# Fitting a nanobody to a surface of hydrocarbon and acid

Aliphatic side chains are best covered by close-fitting nonpolar partners, whereas carboxylates are costly to bury without a hydrogen bond or a countercharge. The site studied here mixed both kinds, on an Odoribacteraceae protein annotated as containing an auto-transporter adhesin head GIN domain.

Target sequence: MKTILIISLLLLLQVDSKDCLKSADKIILKYAGFDLETIIEITPQHFDVAFTDDCYIKIYEDSIYINKILHLLKELKVQDRDSTFGINTRAKIEIYNAGKVCNIYLDQFTVLINGIEYKNTPELCAEFEKLQAKPLDD

Starting nanobody: QVQLQESGGGLVQAGGSLRLSCAASGYSISTYNMGWYRQAPGKEREFVAAINRRGGTIYADSVKGRFTISRDNAKNTVYLQMNSLKPEDTAVYYCAASRRLLGPYKYWGQGTQVTVSS

This is the structural model for those sequences.
């Protein structure tokens, strides 16, 4: 009885972490630089405060570019859980759909979507690296 | 010459409060991110709190909920309100300024001593 209850509770806690990728009416990329050094690790919670006015921003409202980003995110493969020493956040994706926002956090190697870690890809990294039009201040 | 001057340190009993001030001269802090760091004897300097140019804040876990960083750009001053002080908060507290939050800080004050007695 307890084992059945525990399994049922775990099944109820299984959430499709990519559910927010079904559609979007706007996507915002925020990029601080994958090679940027900071004195302390930047958690997902701290990203916006740490990089306010110190990151590159790109807004996509065109369906072609939105669908490109969503496709890259949908293709991500789950990261090995044994390597989860945290993400040192250097990029963020904000996905807007019907007034709701889904926040996705990245470093060069890891993408965090709704509490699940995925392996980053060269193709997704390149979308952020294209934003670097000028160097950030020292 | 850019200068930061801390004040408001002193001796306080555990559970008490102190408010530190960091007055800047030689430039406007409105274009800088500001931070507080501390160093206890025999320990490395550690992060306490930071405030970006728009007022957004980050705290070390050890002080979250007890300490509040704020800025008053018109007075060219940054504050650290420290409540519910513990003996482990005893340290020299340093104010710092930089263009990049949590990056290498370019400007540092000379520090103010905070001592929390049990």

Every structure and outcome below was computed, so each is a prediction about binding rather than a measurement. Residues are numbered sequentially along each chain, not by an antibody scheme.

At the start, the binder's CDR3 lay against the target's Leu36, Ile39, Ile40, Val49 and Ala50. CDR2 met the target's helix around Val49 and offered arginines to its Asp53 and Asp54. Each variant carried one substitution in the binder and was compared with the template, the best design up to that point.

## 1. Threonine 57 to isoleucine

The variant with isoleucine at 57 seemed, in the prediction, to bind about as strongly as the template. Both side chains only grazed the target's Val49, so the extra hydrocarbon found little to cover. The binder's Arg53 also lost its salt bridge to Asp53, without evident net cost. The template stayed.

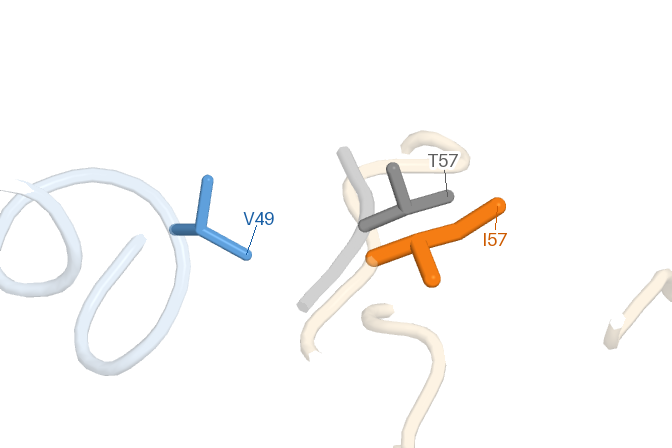
Threonine 57 to isoleucine near Val49, with the old side chain gray, the new one orange and target residues blue. These views use one predicted model apiece and draw its polar contacts as dashes; the text counts only contacts that most of the models share.

## 2. Leucine 102 to serine

With the template as the baseline, serine at 102 lowered predicted affinity. Leu102 had packed against the target's Ile40 and formed a backbone-to-backbone hydrogen bond with Ile39. The variant could not be placed confidently, but a small polar side chain probably gave up the packing that supported this pairing. Leucine was kept.

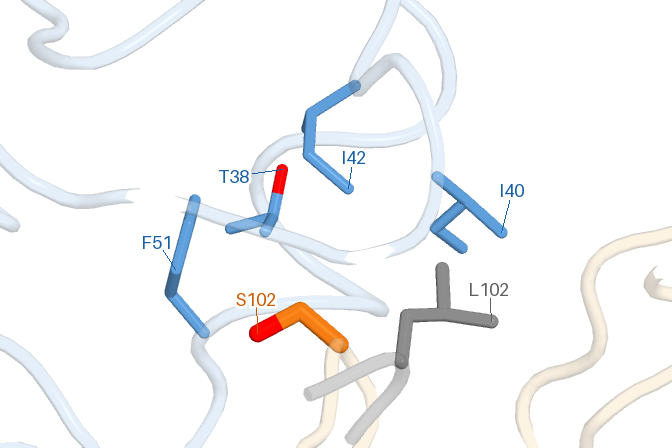
Leucine 102 to serine, with the target's Thr38, Ile40, Ile42 and Phe51.

## 3. Tyrosine 105 to arginine

Following the change to arginine at 105, the target was expected to be bound as well as before. Tyr105 had rested on the target's Ile39, which arginine merely brushed. Perhaps in compensation, the binder's Phe47 and Leu102 gained packing on Ile39, and its Arg99 formed a salt bridge with Asp138. Tyrosine remained.

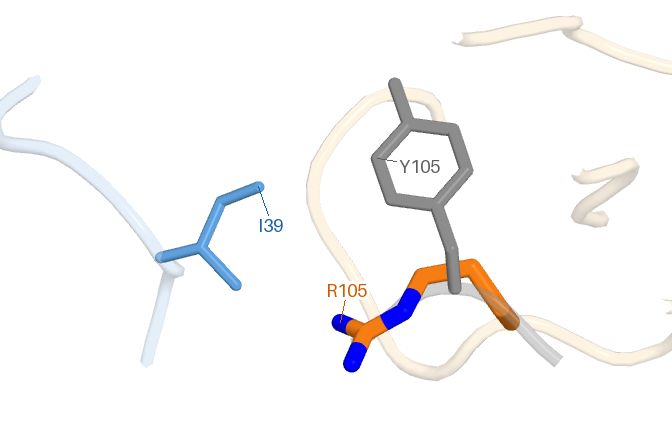
Tyrosine 105 to arginine beside the target's Ile39.

## 4. Leucine 101 to valine

With valine at 101, the binder's modelled hold loosened. Leu101 had covered the target's Val49 and Ala50, and the variant's pose was uncertain. Valine is also nonpolar but is shorter and branches nearer the backbone, so reach and shape probably mattered. The substitution was dropped.

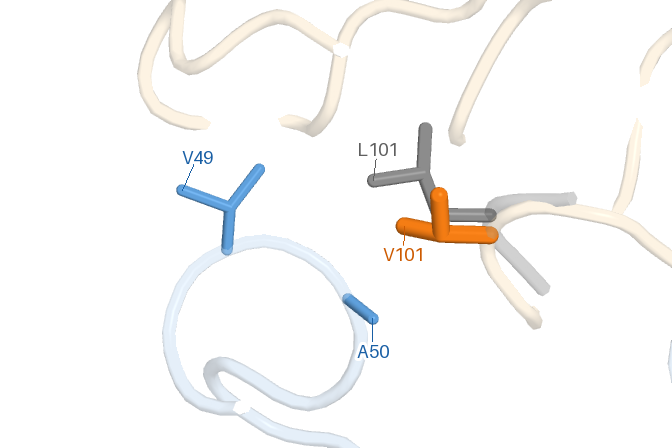
Leucine 101 to valine, with the target's Val49 and Ala50.

## 5. Proline 104 to isoleucine

Position 104 was changed to isoleucine, and computed affinity held steady. Proline had made no consistent contact, and isoleucine only skimmed the target's Glu37, an acid with little to offer a hydrocarbon. Proline stayed.

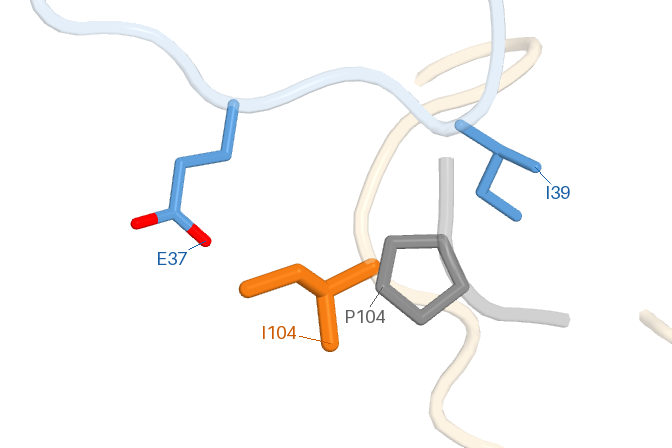
Proline 104 to isoleucine near the target's Glu37 and Ile39.

## 6. Glycine 103 to serine

The serine 103 variant was predicted to bind more strongly than the template. Glycine had lain at the edge of the target's Ile39, and serine lightly touched Glu37 as well. Such faint contacts explained little, though replacing flexible glycine may have steadied CDR3. This variant became the template.

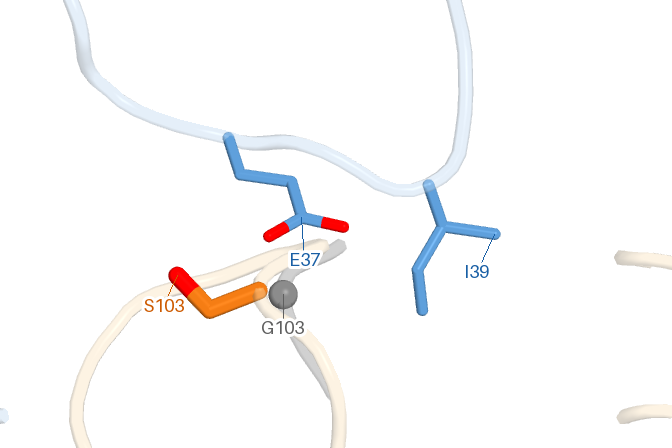
Glycine 103 to serine beside the target's Glu37 and Ile39.

## 7. Serine 103 to tyrosine

Against the new baseline, tyrosine at 103 left predicted affinity level. The ring packed on the target's Leu36, replacing serine's light contacts with Glu37 and Ile39. That such different residues fared alike suggested that having a side chain here mattered more than its size. Serine was retained.

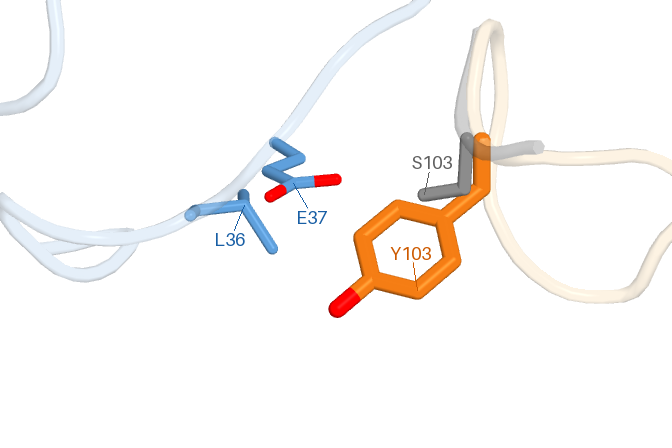
Serine 103 to tyrosine, with the target's Leu36 and Glu37.

## 8. Lysine 106 to glycine

After the change to glycine at 106, the target was expected to be bound far better. Neither residue made steady contact with it, but the neighbors shifted. The binder's Pro104 now packed on Ile39, while Tyr105 left Ile39 and hydrogen-bonded to Glu37. Glycine allows backbone angles that lysine disfavors, and may have let the loop settle more closely. The substitution was carried forward.

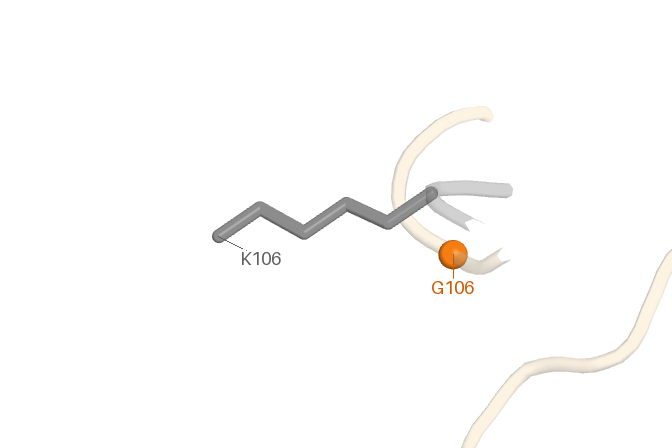
Lysine 106 to glycine, with no target residue near enough to be drawn.

## 9. Isoleucine 29 to leucine

With leucine at 29, the computed grip was essentially unchanged. Neither isomer at this CDR1 position consistently reached the target, so the interface probably felt little difference. Isoleucine stayed.

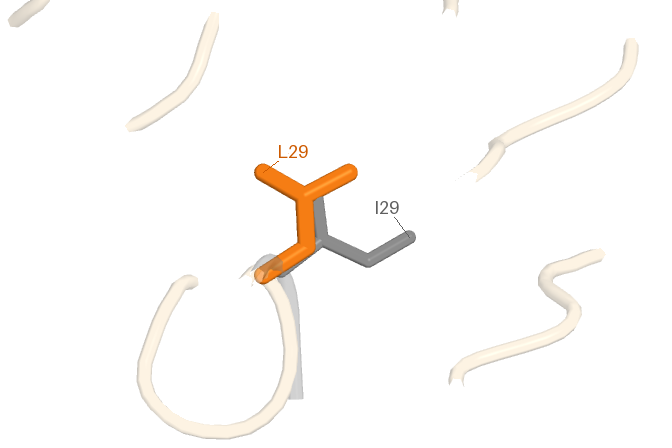
Isoleucine 29 to leucine, with no target residue close enough to appear.

## 10. Arginine 99 to lysine

Lysine was placed at 99, and predicted affinity remained about the same. Arginine had grazed the target's Asp54, and lysine grazed both Asp54 and Asp137. The positive charge was preserved, and neither formed a salt bridge in this comparison. Arginine was kept.

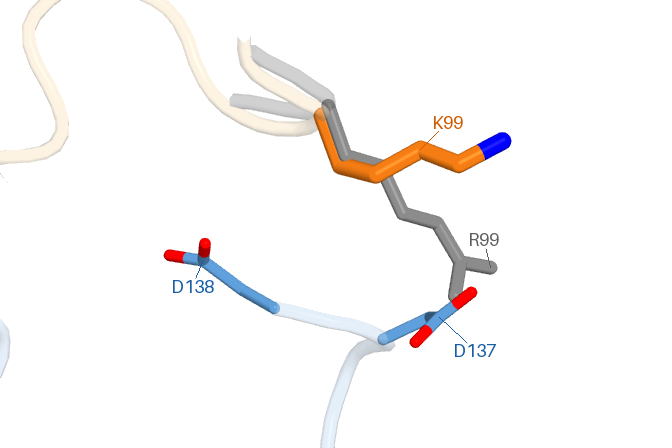
Arginine 99 to lysine near the target's Asp137 and Asp138.

## 11. Asparagine 33 to isoleucine

The isoleucine 33 variant appeared, by computation, to bind far less strongly than the template. Asn33 had made only slight contact with the target's Asp54, and no reliable pose emerged for its replacement. A branched hydrocarbon may have crowded the carboxylate or displaced water without offering a hydrogen bond. Asparagine remained.

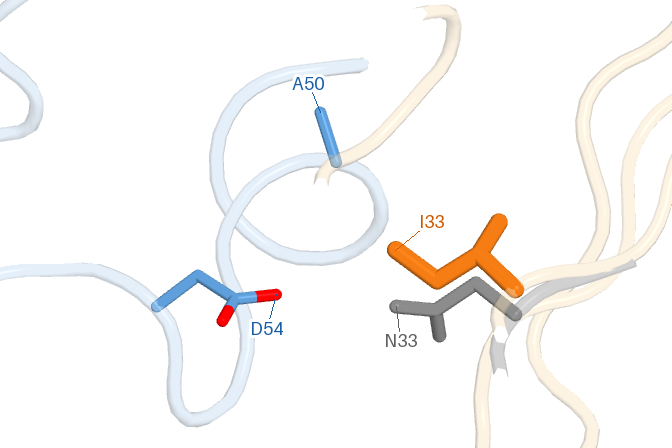
Asparagine 33 to isoleucine, with the target's Ala50 and Asp54.

## 12. Arginine 53 to asparagine

Relative to the template, asparagine at 53 reduced predicted affinity. Arg53 had formed a salt bridge with the target's Asp54, whereas the shorter, neutral amide just reached Asp53. The binder's Arg100 also lost its hydrogen bond to the Asp54 backbone. The acidic patch apparently favored a long, positive partner, and arginine was retained.

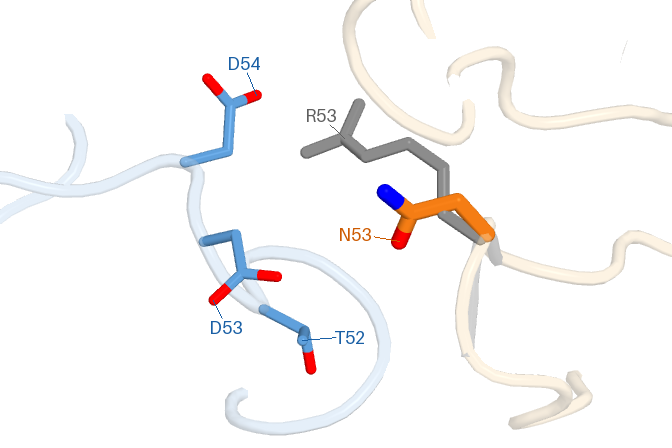
Arginine 53 to asparagine, with the target's Thr52, Asp53 and Asp54.

## 13. Isoleucine 58 to valine

Following the change to valine at 58, binding was predicted to be far worse. Both residues packed against the target's His46 and Val49, so the contacts did not explain the size of the loss. Valine has one carbon fewer and may have fitted the helix less snugly. Isoleucine stayed.

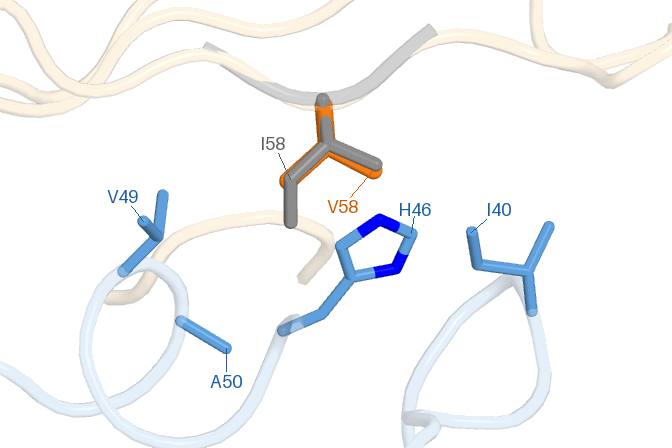
Isoleucine 58 to valine, with the target's Ile40, His46, Val49 and Ala50.

## 14. Arginine 100 to tyrosine

With tyrosine at 100, the modelled hold tightened. Like arginine, it packed on the target's Leu36 and Asp54, but it hydrogen-bonded to the backbone of Glu37 instead of Asp54. The binder's Asn33 gained a hydrogen bond to Asp54 and its Arg53 one to the Asp53 backbone, while its Arg54 lost packing on Thr52. A rigid ring with a polar tip plausibly suited this boundary between hydrocarbon and acid. The variant became the template.

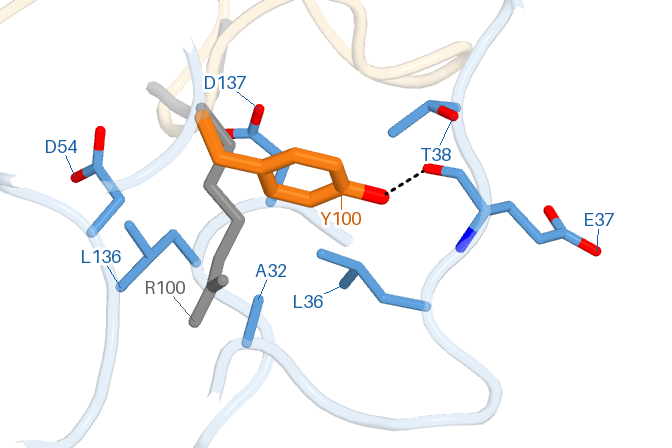
Arginine 100 to tyrosine, with target residues including Leu36, Glu37, Thr38 and Asp54.

## 15. Leucine 102 to tyrosine

Position 102 was changed to tyrosine, and predicted affinity fell sharply. Leucine had still been packing on the target's Ile40 and pairing with the Ile39 backbone, while the variant's placement was unresolved. Since the smaller serine had also fared worse, the position seemed to call for a medium-sized nonpolar side chain. Leucine was kept.

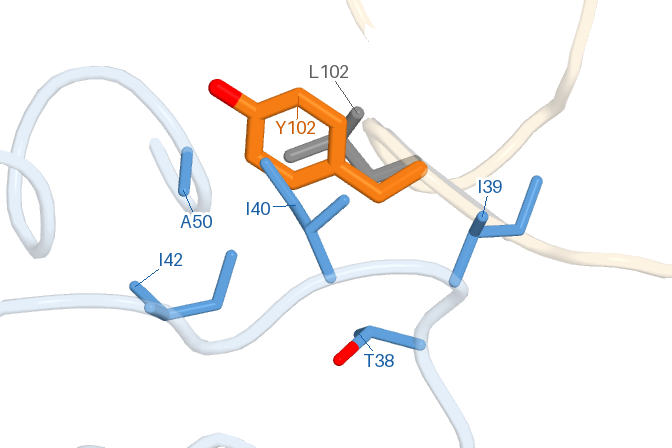
Leucine 102 to tyrosine, with the target's Thr38, Ile39, Ile40, Ile42 and Ala50.

## The best design

The best design combined glycine 103 to serine, lysine 106 to glycine and arginine 100 to tyrosine. It was predicted to bind far better than the starting nanobody, with a confidently modelled interface.

Final sequence: QVQLQESGGGLVQAGGSLRLSCAASGYSISTYNMGWYRQAPGKEREFVAAINRRGGTIYADSVKGRFTISRDNAKNTVYLQMNSLKPEDTAVYYCAASRYLLSPYGYWGQGTQVTVSS

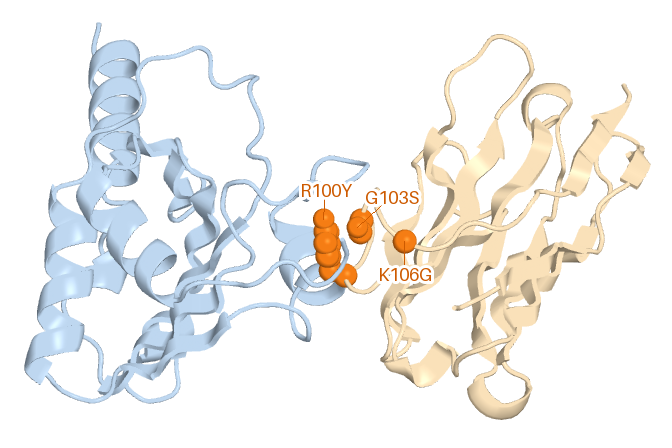
The whole final complex, with the target pale blue, the binder pale orange and side chains that differ from the start as orange spheres.

## What the target wanted

On the nonpolar surface, the predictions favored closely fitted aliphatic side chains: the binder's Leu101 on Val49 and Ala50, Ile58 on His46 and Val49, and Leu102 on Ile40, with its backbone paired to Ile39. Framework aromatics completed the cover, Phe47 on Ile40 and Tyr37 and Trp108 on Ile39, although these were never varied.

Around the target's acids, the predictions favored polar partners: the binder's Arg53 and Asn33 at Asp54, and Tyr100 spanning Leu36 and Asp54 while bonding to the Glu37 backbone. Its Arg54 paired with Asp53, Tyr105 with Glu37 and Asn52 with the Val49 backbone. Serine at 103 and glycine at 106 probably helped by shaping CDR3.

The changes to avoid, by these predictions, were shortening 58 or 101, putting a small polar or bulky aromatic residue at 102, placing a branched hydrocarbon at 33, and replacing the long cation at 53 with a short neutral side chain.